Mutating a minibinder against an ABM domain-containing protein

The target is an ABM domain-containing protein from a Marinimicrobia bacterium.

Target sequence: MSCIVIADFFVKPGGSEEFMEWANNDIFPGTRDYEGNVSIEAYVNQDDENQITFYEEWESRKHHEVYLEFRGTDGTMDYIEKMSENPPNIRYFDK

Starting binder sequence: SKKRRQLSKAERAAALKEMKRMTEEYGKNGGSAEELVKKVLEKHPDVANAMVSLAFQLIKEKLSPKQAERVKKALPKVLKARDQ

This is the structural model for those sequences.
């Protein structure tokens, strides 16, 4: 059964355009090629331009957890830390 | 804010593995979530706040719902204190 992942990011003021470009150009191609990824897209909150949400679908929660472990080692979390006011929030849902 | 040394890929992998192990031990033995987070930061002073949060997210299923909530509440408090 597939899994929906909602990841919320809390970007520092003025950084959301750069964050969106980084996500779309530097991260998402690799995410879409990763085993188990069905889709990923990022959206800016219309009521808070510093909040960005990744809406993702994965074949399973385990596929996403394996992917996140990879991202935990490749420096992505250091970049997210630099660009963010707060750590991201991740939630898992049934599809 | 205080500058932390940038870790290598190997250092990040080792830190992530150990943080997950420490959290799993907390899940089995119980104790203070605040003390867990403080010990993690003490042992891994250069790890990004986002990586600490990721470690807890990755093995959240090994915690009871009450334990997971206690860690979720303790994280921002302890991480903020480290950055003071």
């Amino acid at each position: 059964m597939s899994c929906i992942v909602i990841a919320d990011f809390f970007v520092k003021p003025g950084g959301s355009e750069e964050f969106m470009e980084w996500a779309n150009n530097d991260i998402f191609p690799g995410t879409r090629d990763y085993e188990g990824n069905v889709s990923i897209e990022a959206y800016v909150n219309q009521d808070d331009e510093n909040q960005i949400t990744f809406y993702e679908e994965w074949e399973s929660r385990k596929h996403h957890e394996v992917y996140l472990e990879f991202r935990g080692t490749d420096g992505t979390m250091d970049y997210i830390e630099k660009m963010s006011e707060n750590p991201p929030n991740i939630r898992y849902f049934d599809k | 804010s205080k500058k932390r040394r940038q870790l290598s890929k190997a250092e990040r992998a080792a830190a992530l593995k150990e943080m997950k192990r420490m959290t799993e031990e907390y899940g089995k033995n119980g104790g203070s979530a605040e003390e867990l987070v403080k010990k993690v930061l003490e042992k891994h002073p250069d790890v990004a706040n986002a990586m600490v949060s990721l470690a807890f997210q990755l093995i959240k299923e090994k915690l009871s719902p009450k334990q997971a909530e206690r860690v979720k509440k303790a994280l921002p408090k302890v991480l903020k204190a480290r950055d003071q």

All structures and binding outcomes here are computed predictions about the interface, untested by experiment.

Round 1. What happens when the starting binder, our first incumbent, takes the mutation Gln57Lys in its third helix?

Result: Predicted binding is weaker, and the incumbent stays. Gln57 rests against the target's Ile90, whereas the lysine variant cannot be placed reliably on the target. A positive charge may be unwelcome beside that hydrophobic residue and the nearby target Arg61.

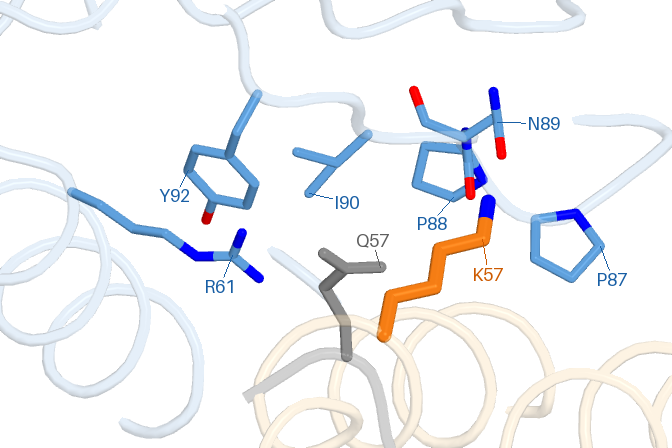
Gln57Lys is overlaid on the earlier pose, with the old side chain gray, the new one orange, and target residues including Arg61 and Ile90 blue. These views use one predicted model apiece and draw its polar contacts as dashes; the text follows the consensus of the predictions, so the two can differ.

Round 2. How does a lysine fare one position along the helix, as Leu58Lys?

Result: Predicted binding is far weaker, so leucine is kept. Leu58 lies against the target's Glu65 and Leu68, and with lysine no dependable binding arrangement emerges. Although lysine could in principle pair with the glutamate, this spot seems to prefer leucine's compact, nonpolar shape.

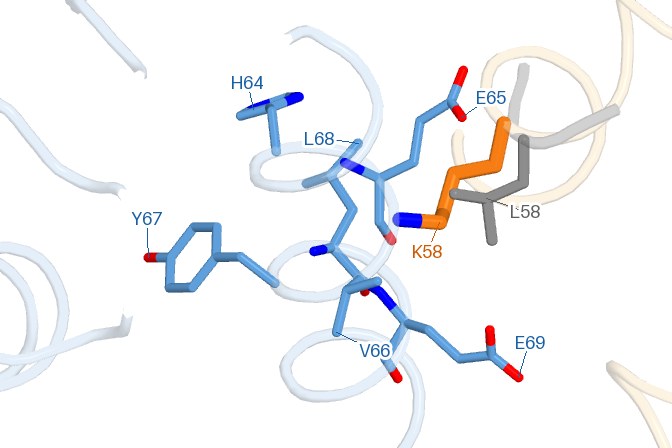
Leu58Lys is superimposed on the earlier pose near target Glu65, Leu68 and Glu69.

Round 3. What about Leu58Asn/Leu79Ile, in the binder's third and fourth helices?

Result: The pair is predicted to bind much more weakly and is dropped. Asparagine puts a polar amide where Leu58 meets target Glu65 and Leu68, while the binder's Leu79 only grazes target Pro87 to begin with. The variant's placement is uncertain. Round 2 makes position 58 the likelier cause, though the two mutations are not separated.

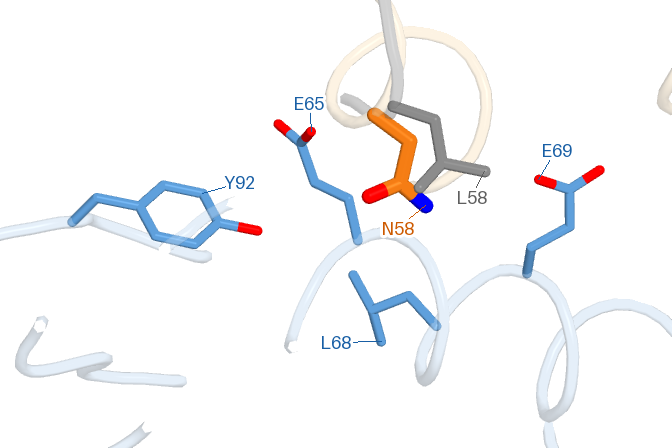
Leu58Asn is laid over the earlier pose beside target Glu65, Leu68, Glu69 and Tyr92.

Round 4. Does Ala48Ser, in the loop before the binder's third helix, make a difference?

Result: Predicted binding is stronger, and this variant becomes the incumbent. Alanine sits against target Glu81, whereas serine forms a hydrogen bond with target Asp78. A small hydroxyl plausibly suits this acidic patch. The gain comes even though the binder's Met51 loses its packing with target Met77, and the binder's Glu61 gives up its packing and salt bridge with target Arg61.

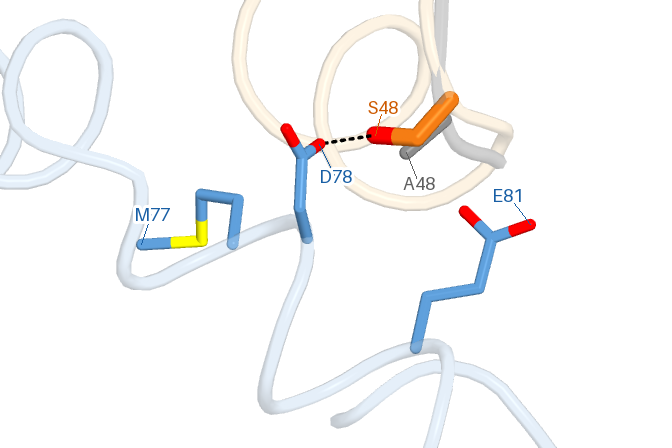
Ala48Ser is shown with target Met77, Asp78 and Glu81.

Round 5. What follows from Arg12Phe/Lys20Ile/Lys60Trp, which makes charged positions in the first and third helices hydrophobic?

Result: Binding is predicted to be far weaker, and none of these is kept. In the incumbent, Arg12 lies across target Thr73 and Gly75 and forms a salt bridge with Asp78, while the binder's Lys20 pairs with target Glu69. The replacements can make neither bridge, and the variant has no trustworthy placement. Those losses may outweigh any relief from removing Lys60's positive charge near target Arg61.

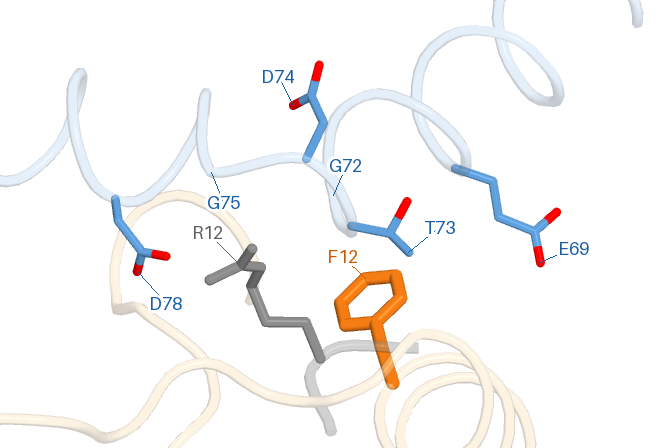
Arg12Phe appears with target residues including Thr73, Gly75 and Asp78.

Round 6. Where does Lys17Ala/Met51Ser/Pro76Lys, spread over the first, third and fourth helices, leave the design?

Result: It leaves predicted binding weaker, so the incumbent holds. Binder positions 17 and 76 have no lasting contact with the target before or after. Met51 brushes target Gly72, Met77 and Asp78, and serine no longer reaches Gly72. The binder's Glu61 regains its salt bridge with target Arg61, to no net benefit. Lost nonpolar bulk at position 51 may matter, but such faint contacts do not settle the cause.

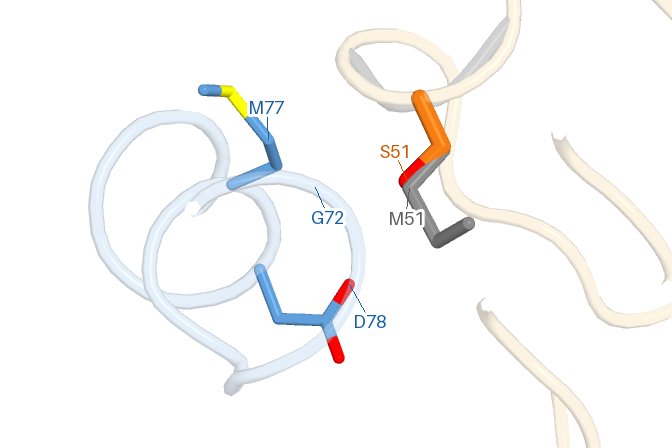
Met51Ser is seen beside target Gly72, Met77 and Asp78.

Round 7. What does Pro65Lys do in the binder's fourth helix?

Result: Predicted binding is essentially unchanged, and the mutation is not adopted in this round. Neither proline nor lysine engages the target consistently, which fits a position lying away from the interface.

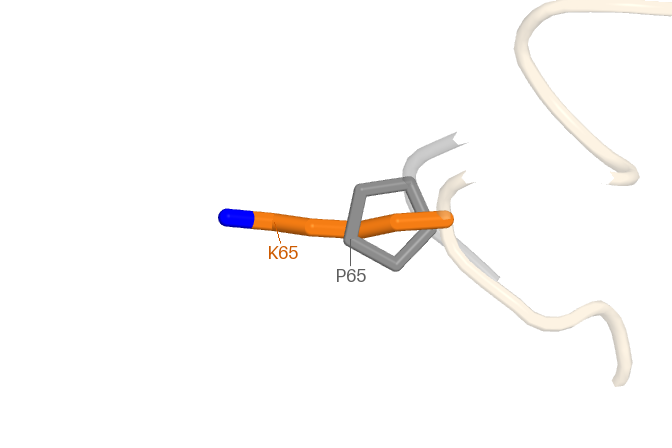
Pro65Lys is shown, with no target residue near enough to draw.

Round 8. Suppose the first helix takes Arg12Val/Leu16Tyr/Lys20Tyr. Which way does the prediction go?

Result: It goes toward far weaker binding, and the set is discarded. The salt bridges from Arg12 to target Asp78 and from Lys20 to target Glu69 become impossible, and a bulky ring replaces Leu16, which also leans on Glu69. No convincing complex emerges. As in round 5, removing positive charges that face an acidic surface is a reasonable suspect.

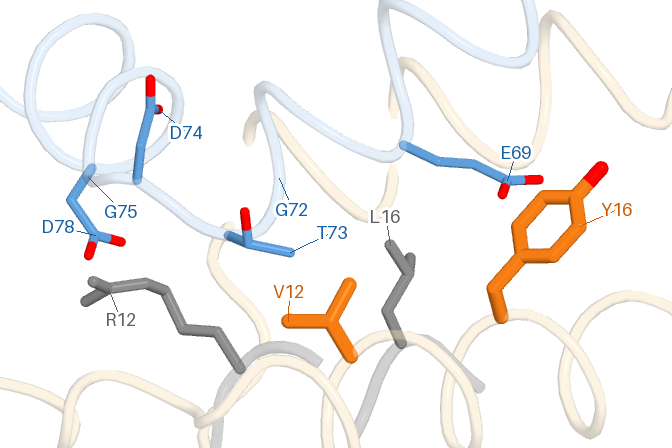
Arg12Val and Leu16Tyr are drawn with target residues including Glu69, Thr73 and Asp78.

Round 9. How does Leu16Thr/Leu54Thr/Gln57Tyr, in the first and third helices, compare with the incumbent?

Result: Its predicted binding is much weaker, so nothing carries forward. Originally Leu16 touches target Glu69, Leu54 nestles against target Leu68 and Met77, and Gln57 meets target Ile90. The variant cannot be positioned with confidence. Threonine is shorter, more polar and less favorable in a helix than leucine, so packing and helix stability could both suffer. The tyrosine's share is unknown.

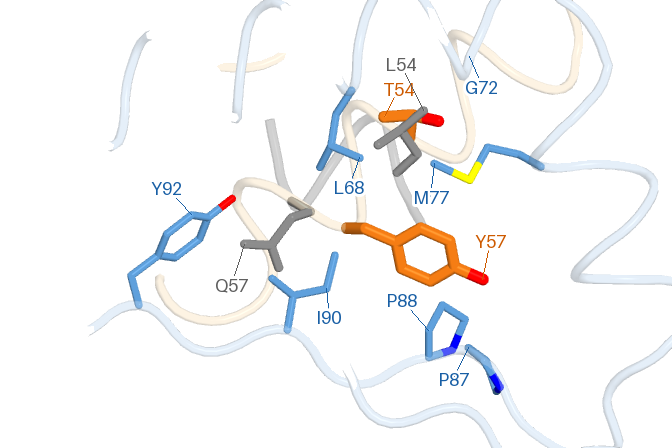
Leu54Thr and Gln57Tyr appear near target residues including Leu68, Met77 and Ile90.

Round 10. What would you expect of Arg4His/Arg12Tyr/Asn49Arg, in the binder's opening loop, first helix and third helix?

Result: Modelled binding weakens sharply, and the incumbent remains. Arg4 and Arg12 normally form salt bridges with target Glu81 and Asp78 respectively, while Asn49 rests on that glutamate and hydrogen bonds to it through the backbone. The variant finds no reliable fit. Apparently a new arginine at position 49 cannot stand in for those removed, and it may itself crowd the site.

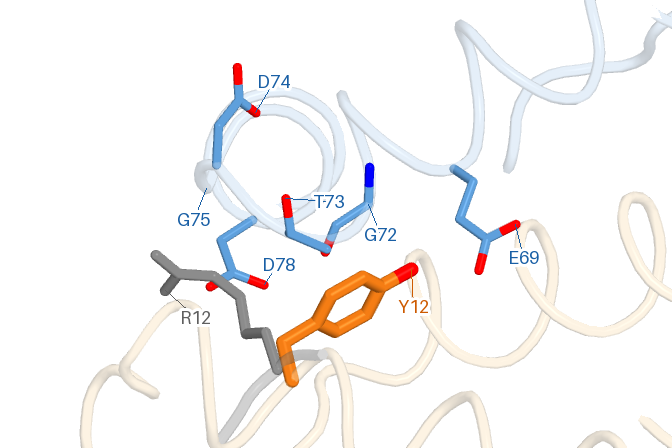
Arg12Tyr is overlaid on the earlier pose near target Thr73, Gly75 and Asp78.

Round 11. And if one side chain shrinks while another grows, as in Arg12Gly/Leu58Phe?

Result: Far weaker binding is predicted, and both mutations are set aside. Glycine removes the side chain that reaches from the first helix to target Thr73, Gly75 and Asp78. Phenylalanine brings a rigid ring to where the incumbent's Leu58 fits against target Glu65, Leu68 and Glu69. Either change could be responsible, and the modelled complex is too uncertain to tell.

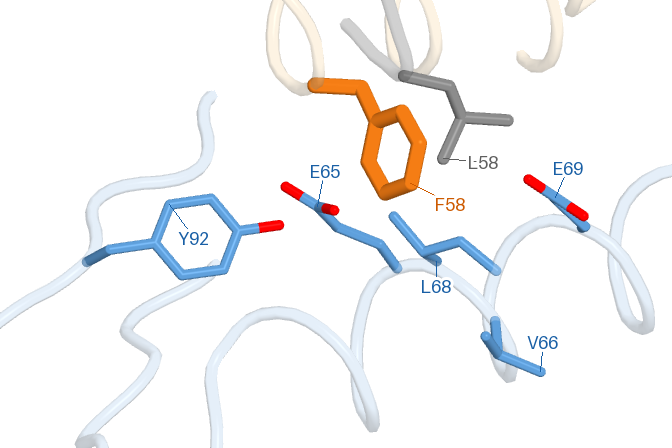
Leu58Phe is shown among target residues including Glu65, Leu68 and Glu69.

Round 12. What comes of Lys17Ala/Ala50Leu/Gln57Val, in the first and third helices?

Result: Predicted binding is far stronger, and all three enter the new incumbent. Ala50 packs only against target Met77, but leucine also reaches target Ile80 and Pro88, keeping the backbone hydrogen bond to Glu81. Binder position 17 stays out of contact, and Val57 lets go of target Ile90. Elsewhere, the binder's Met51 settles onto target Gly72 and Met77, its Leu58 leaves target Leu68, and its Glu61 is no longer close to the like charge of target Glu65.

Filling a hydrophobic patch with Leu50 is the most natural explanation, although no variant tests it alone. The Ile90 contact appears dispensable here, suggesting that the trouble in round 1 lies more with adding lysine than with losing glutamine.

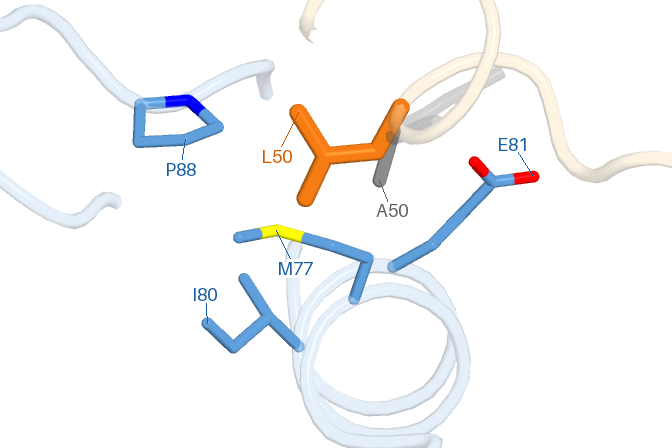
Ala50Leu is drawn with target Met77, Ile80, Glu81 and Pro88.

Round 13. How does this incumbent respond to Arg12Leu by itself?

Result: Its predicted binding becomes much weaker, so arginine stays. Arg12 hydrogen bonds to the backbone of target Thr73, lies along Thr73 and Gly75, and pairs with Asp78. Leucine offers nonpolar surface without a charge or a side-chain donor, and the variant has no well-defined place on the target. This single mutation isolates the importance of Arg12, whose loss could also account for much of rounds 5, 8, 10 and 11.

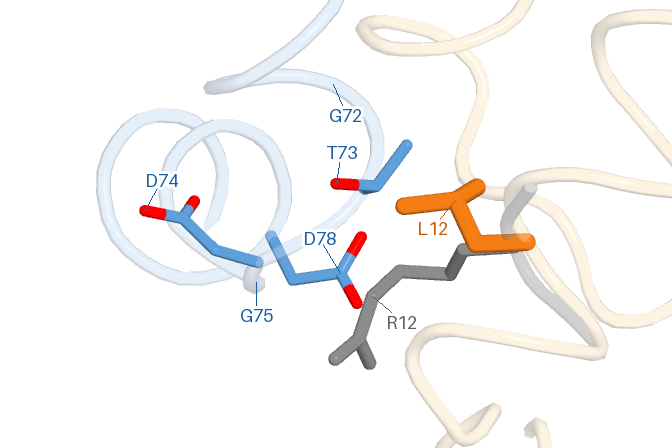
Arg12Leu is superimposed on the earlier pose beside target Thr73, Gly75 and Asp78.

Round 14. What is the effect of Thr23Ile/Met51Leu/Pro65Lys/Arg70Glu, one mutation in each binder helix?

Result: Stronger binding is predicted, and the whole set is carried forward. Only position 51 touches the target steadily: methionine meets target Gly72 and Met77, while leucine keeps just Gly72. The contacts therefore do not explain the gain. Pro65Lys alone is neutral in round 7, and any benefit to the binder's own fold from these mutations is conjecture.

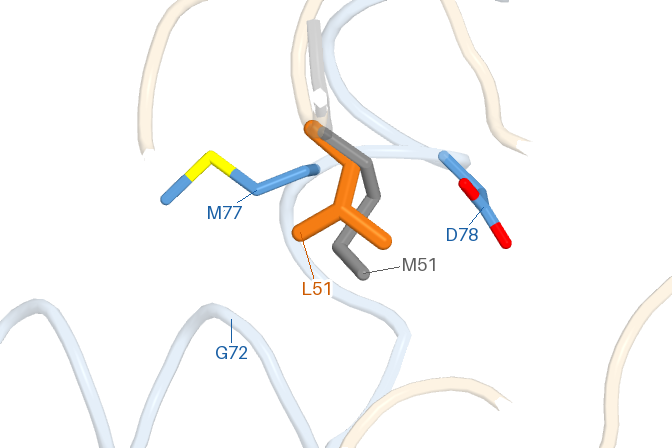
Met51Leu appears beside target Gly72, Met77 and Asp78.

Round 15. Do the conservative swaps Val40Ile/Lys60Arg, in the second and third helices, change anything?

Result: They strengthen predicted binding, and the pair joins the incumbent. Binder position 40 has no persistent target contact in either form. Lys60 only skims target Arg61, whereas Arg60 packs against it and forms a salt bridge with target Glu65. Arginine's broad, flat end group may gain enough from these contacts to offset the neighboring positive charge, though an indirect contribution from Ile40 cannot be excluded.

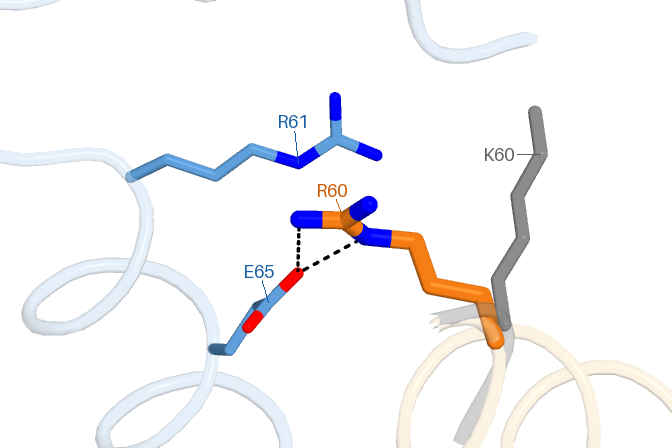
Lys60Arg is shown with target Arg61 and Glu65.

Round 16. What does Leu54His bring to the middle of the third helix?

Result: It brings far weaker predicted binding, and leucine is retained. Histidine still touches target Leu68 and Met77 and even adds a hydrogen bond to the Leu68 backbone. The binder's Leu50, Leu51 and Leu58 gain packing with target Glu81, Met77 and Leu68 respectively, while Leu58 loses target Glu65. The added contacts alone would mislead us here. Burying a polar ring against hydrophobic side chains probably costs more than the hydrogen bond returns.

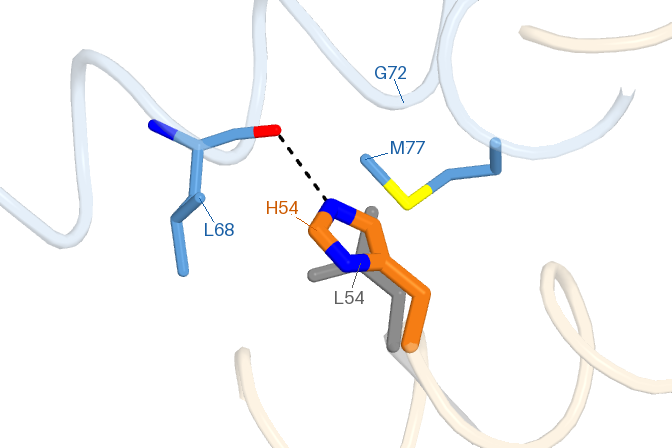
Leu54His is seen with target Leu68, Gly72 and Met77.

Round 17. How does Leu16Asp, in the first helix, play out?

Result: Predicted binding is far weaker, and the incumbent stands. By now Leu16 makes only glancing contact with target Glu69 and Gly72. With aspartate, the binder sits differently on the target, and the new side chain just brushes target Pro87. Repulsion from Glu69 may disfavor the original arrangement, so even a lightly touching position can be sensitive to charge.

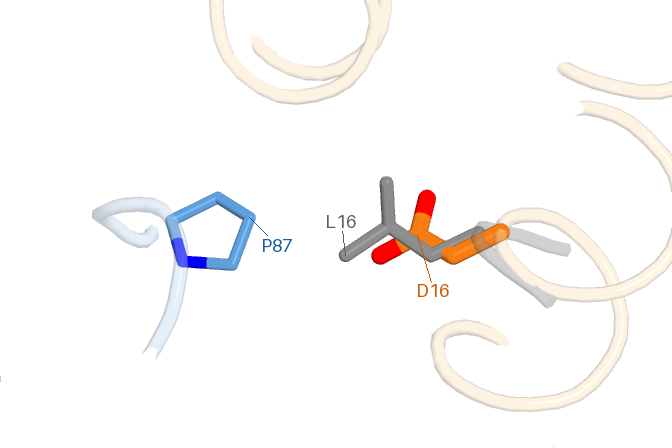
Leu16Asp is shown near target Pro87, with the old binder laid onto the new pose.

The best design overall is the incumbent from round 15, predicted to bind far more strongly than the start, with a confidently modelled interface. It carries Lys17Ala/Thr23Ile/Val40Ile/Ala48Ser/Ala50Leu/Met51Leu/Gln57Val/Lys60Arg/Pro65Lys/Arg70Glu.

Final binder sequence: SKKRRQLSKAERAAALAEMKRMIEEYGKNGGSAEELVKKILEKHPDVSNLLVSLAFVLIREKLSKKQAEEVKKALPKVLKARDQ

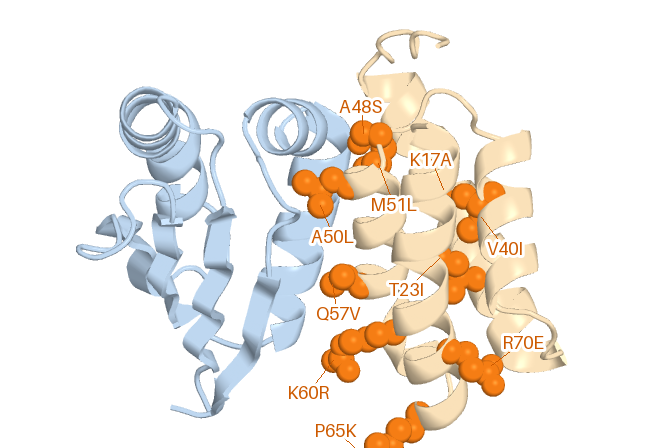
The whole final complex has the target in pale blue and the binder in pale orange, with side chains that differ from the start as orange spheres.

So what does this target want from a binder? The predictions favor a nonpolar face on the binder's third helix, with Leu50 against target Met77, Ile80 and Pro88, Leu51 over target Gly72, Leu54 against target Leu68 and Met77, and Leu58 along target Glu65 and Glu69. Single mutations support leucine at 54 and 58, while the evidence at 50 and 51 comes from combined changes.

Around that face, they favor positive charges and hydrogen bond donors matched to the target's acidic residues. The best supported are the binder's Arg12 and Ser48, which both engage target Asp78. Arg4 and the backbone at binder positions 49 and 50 hold target Glu81, Lys20 pairs with target Glu69, and Arg60 with target Glu65.

The predictions argue against replacing the binder's Arg12 with an uncharged residue, putting polar or charged side chains at 54 or 58, and introducing lysine at 57 or aspartate at 16.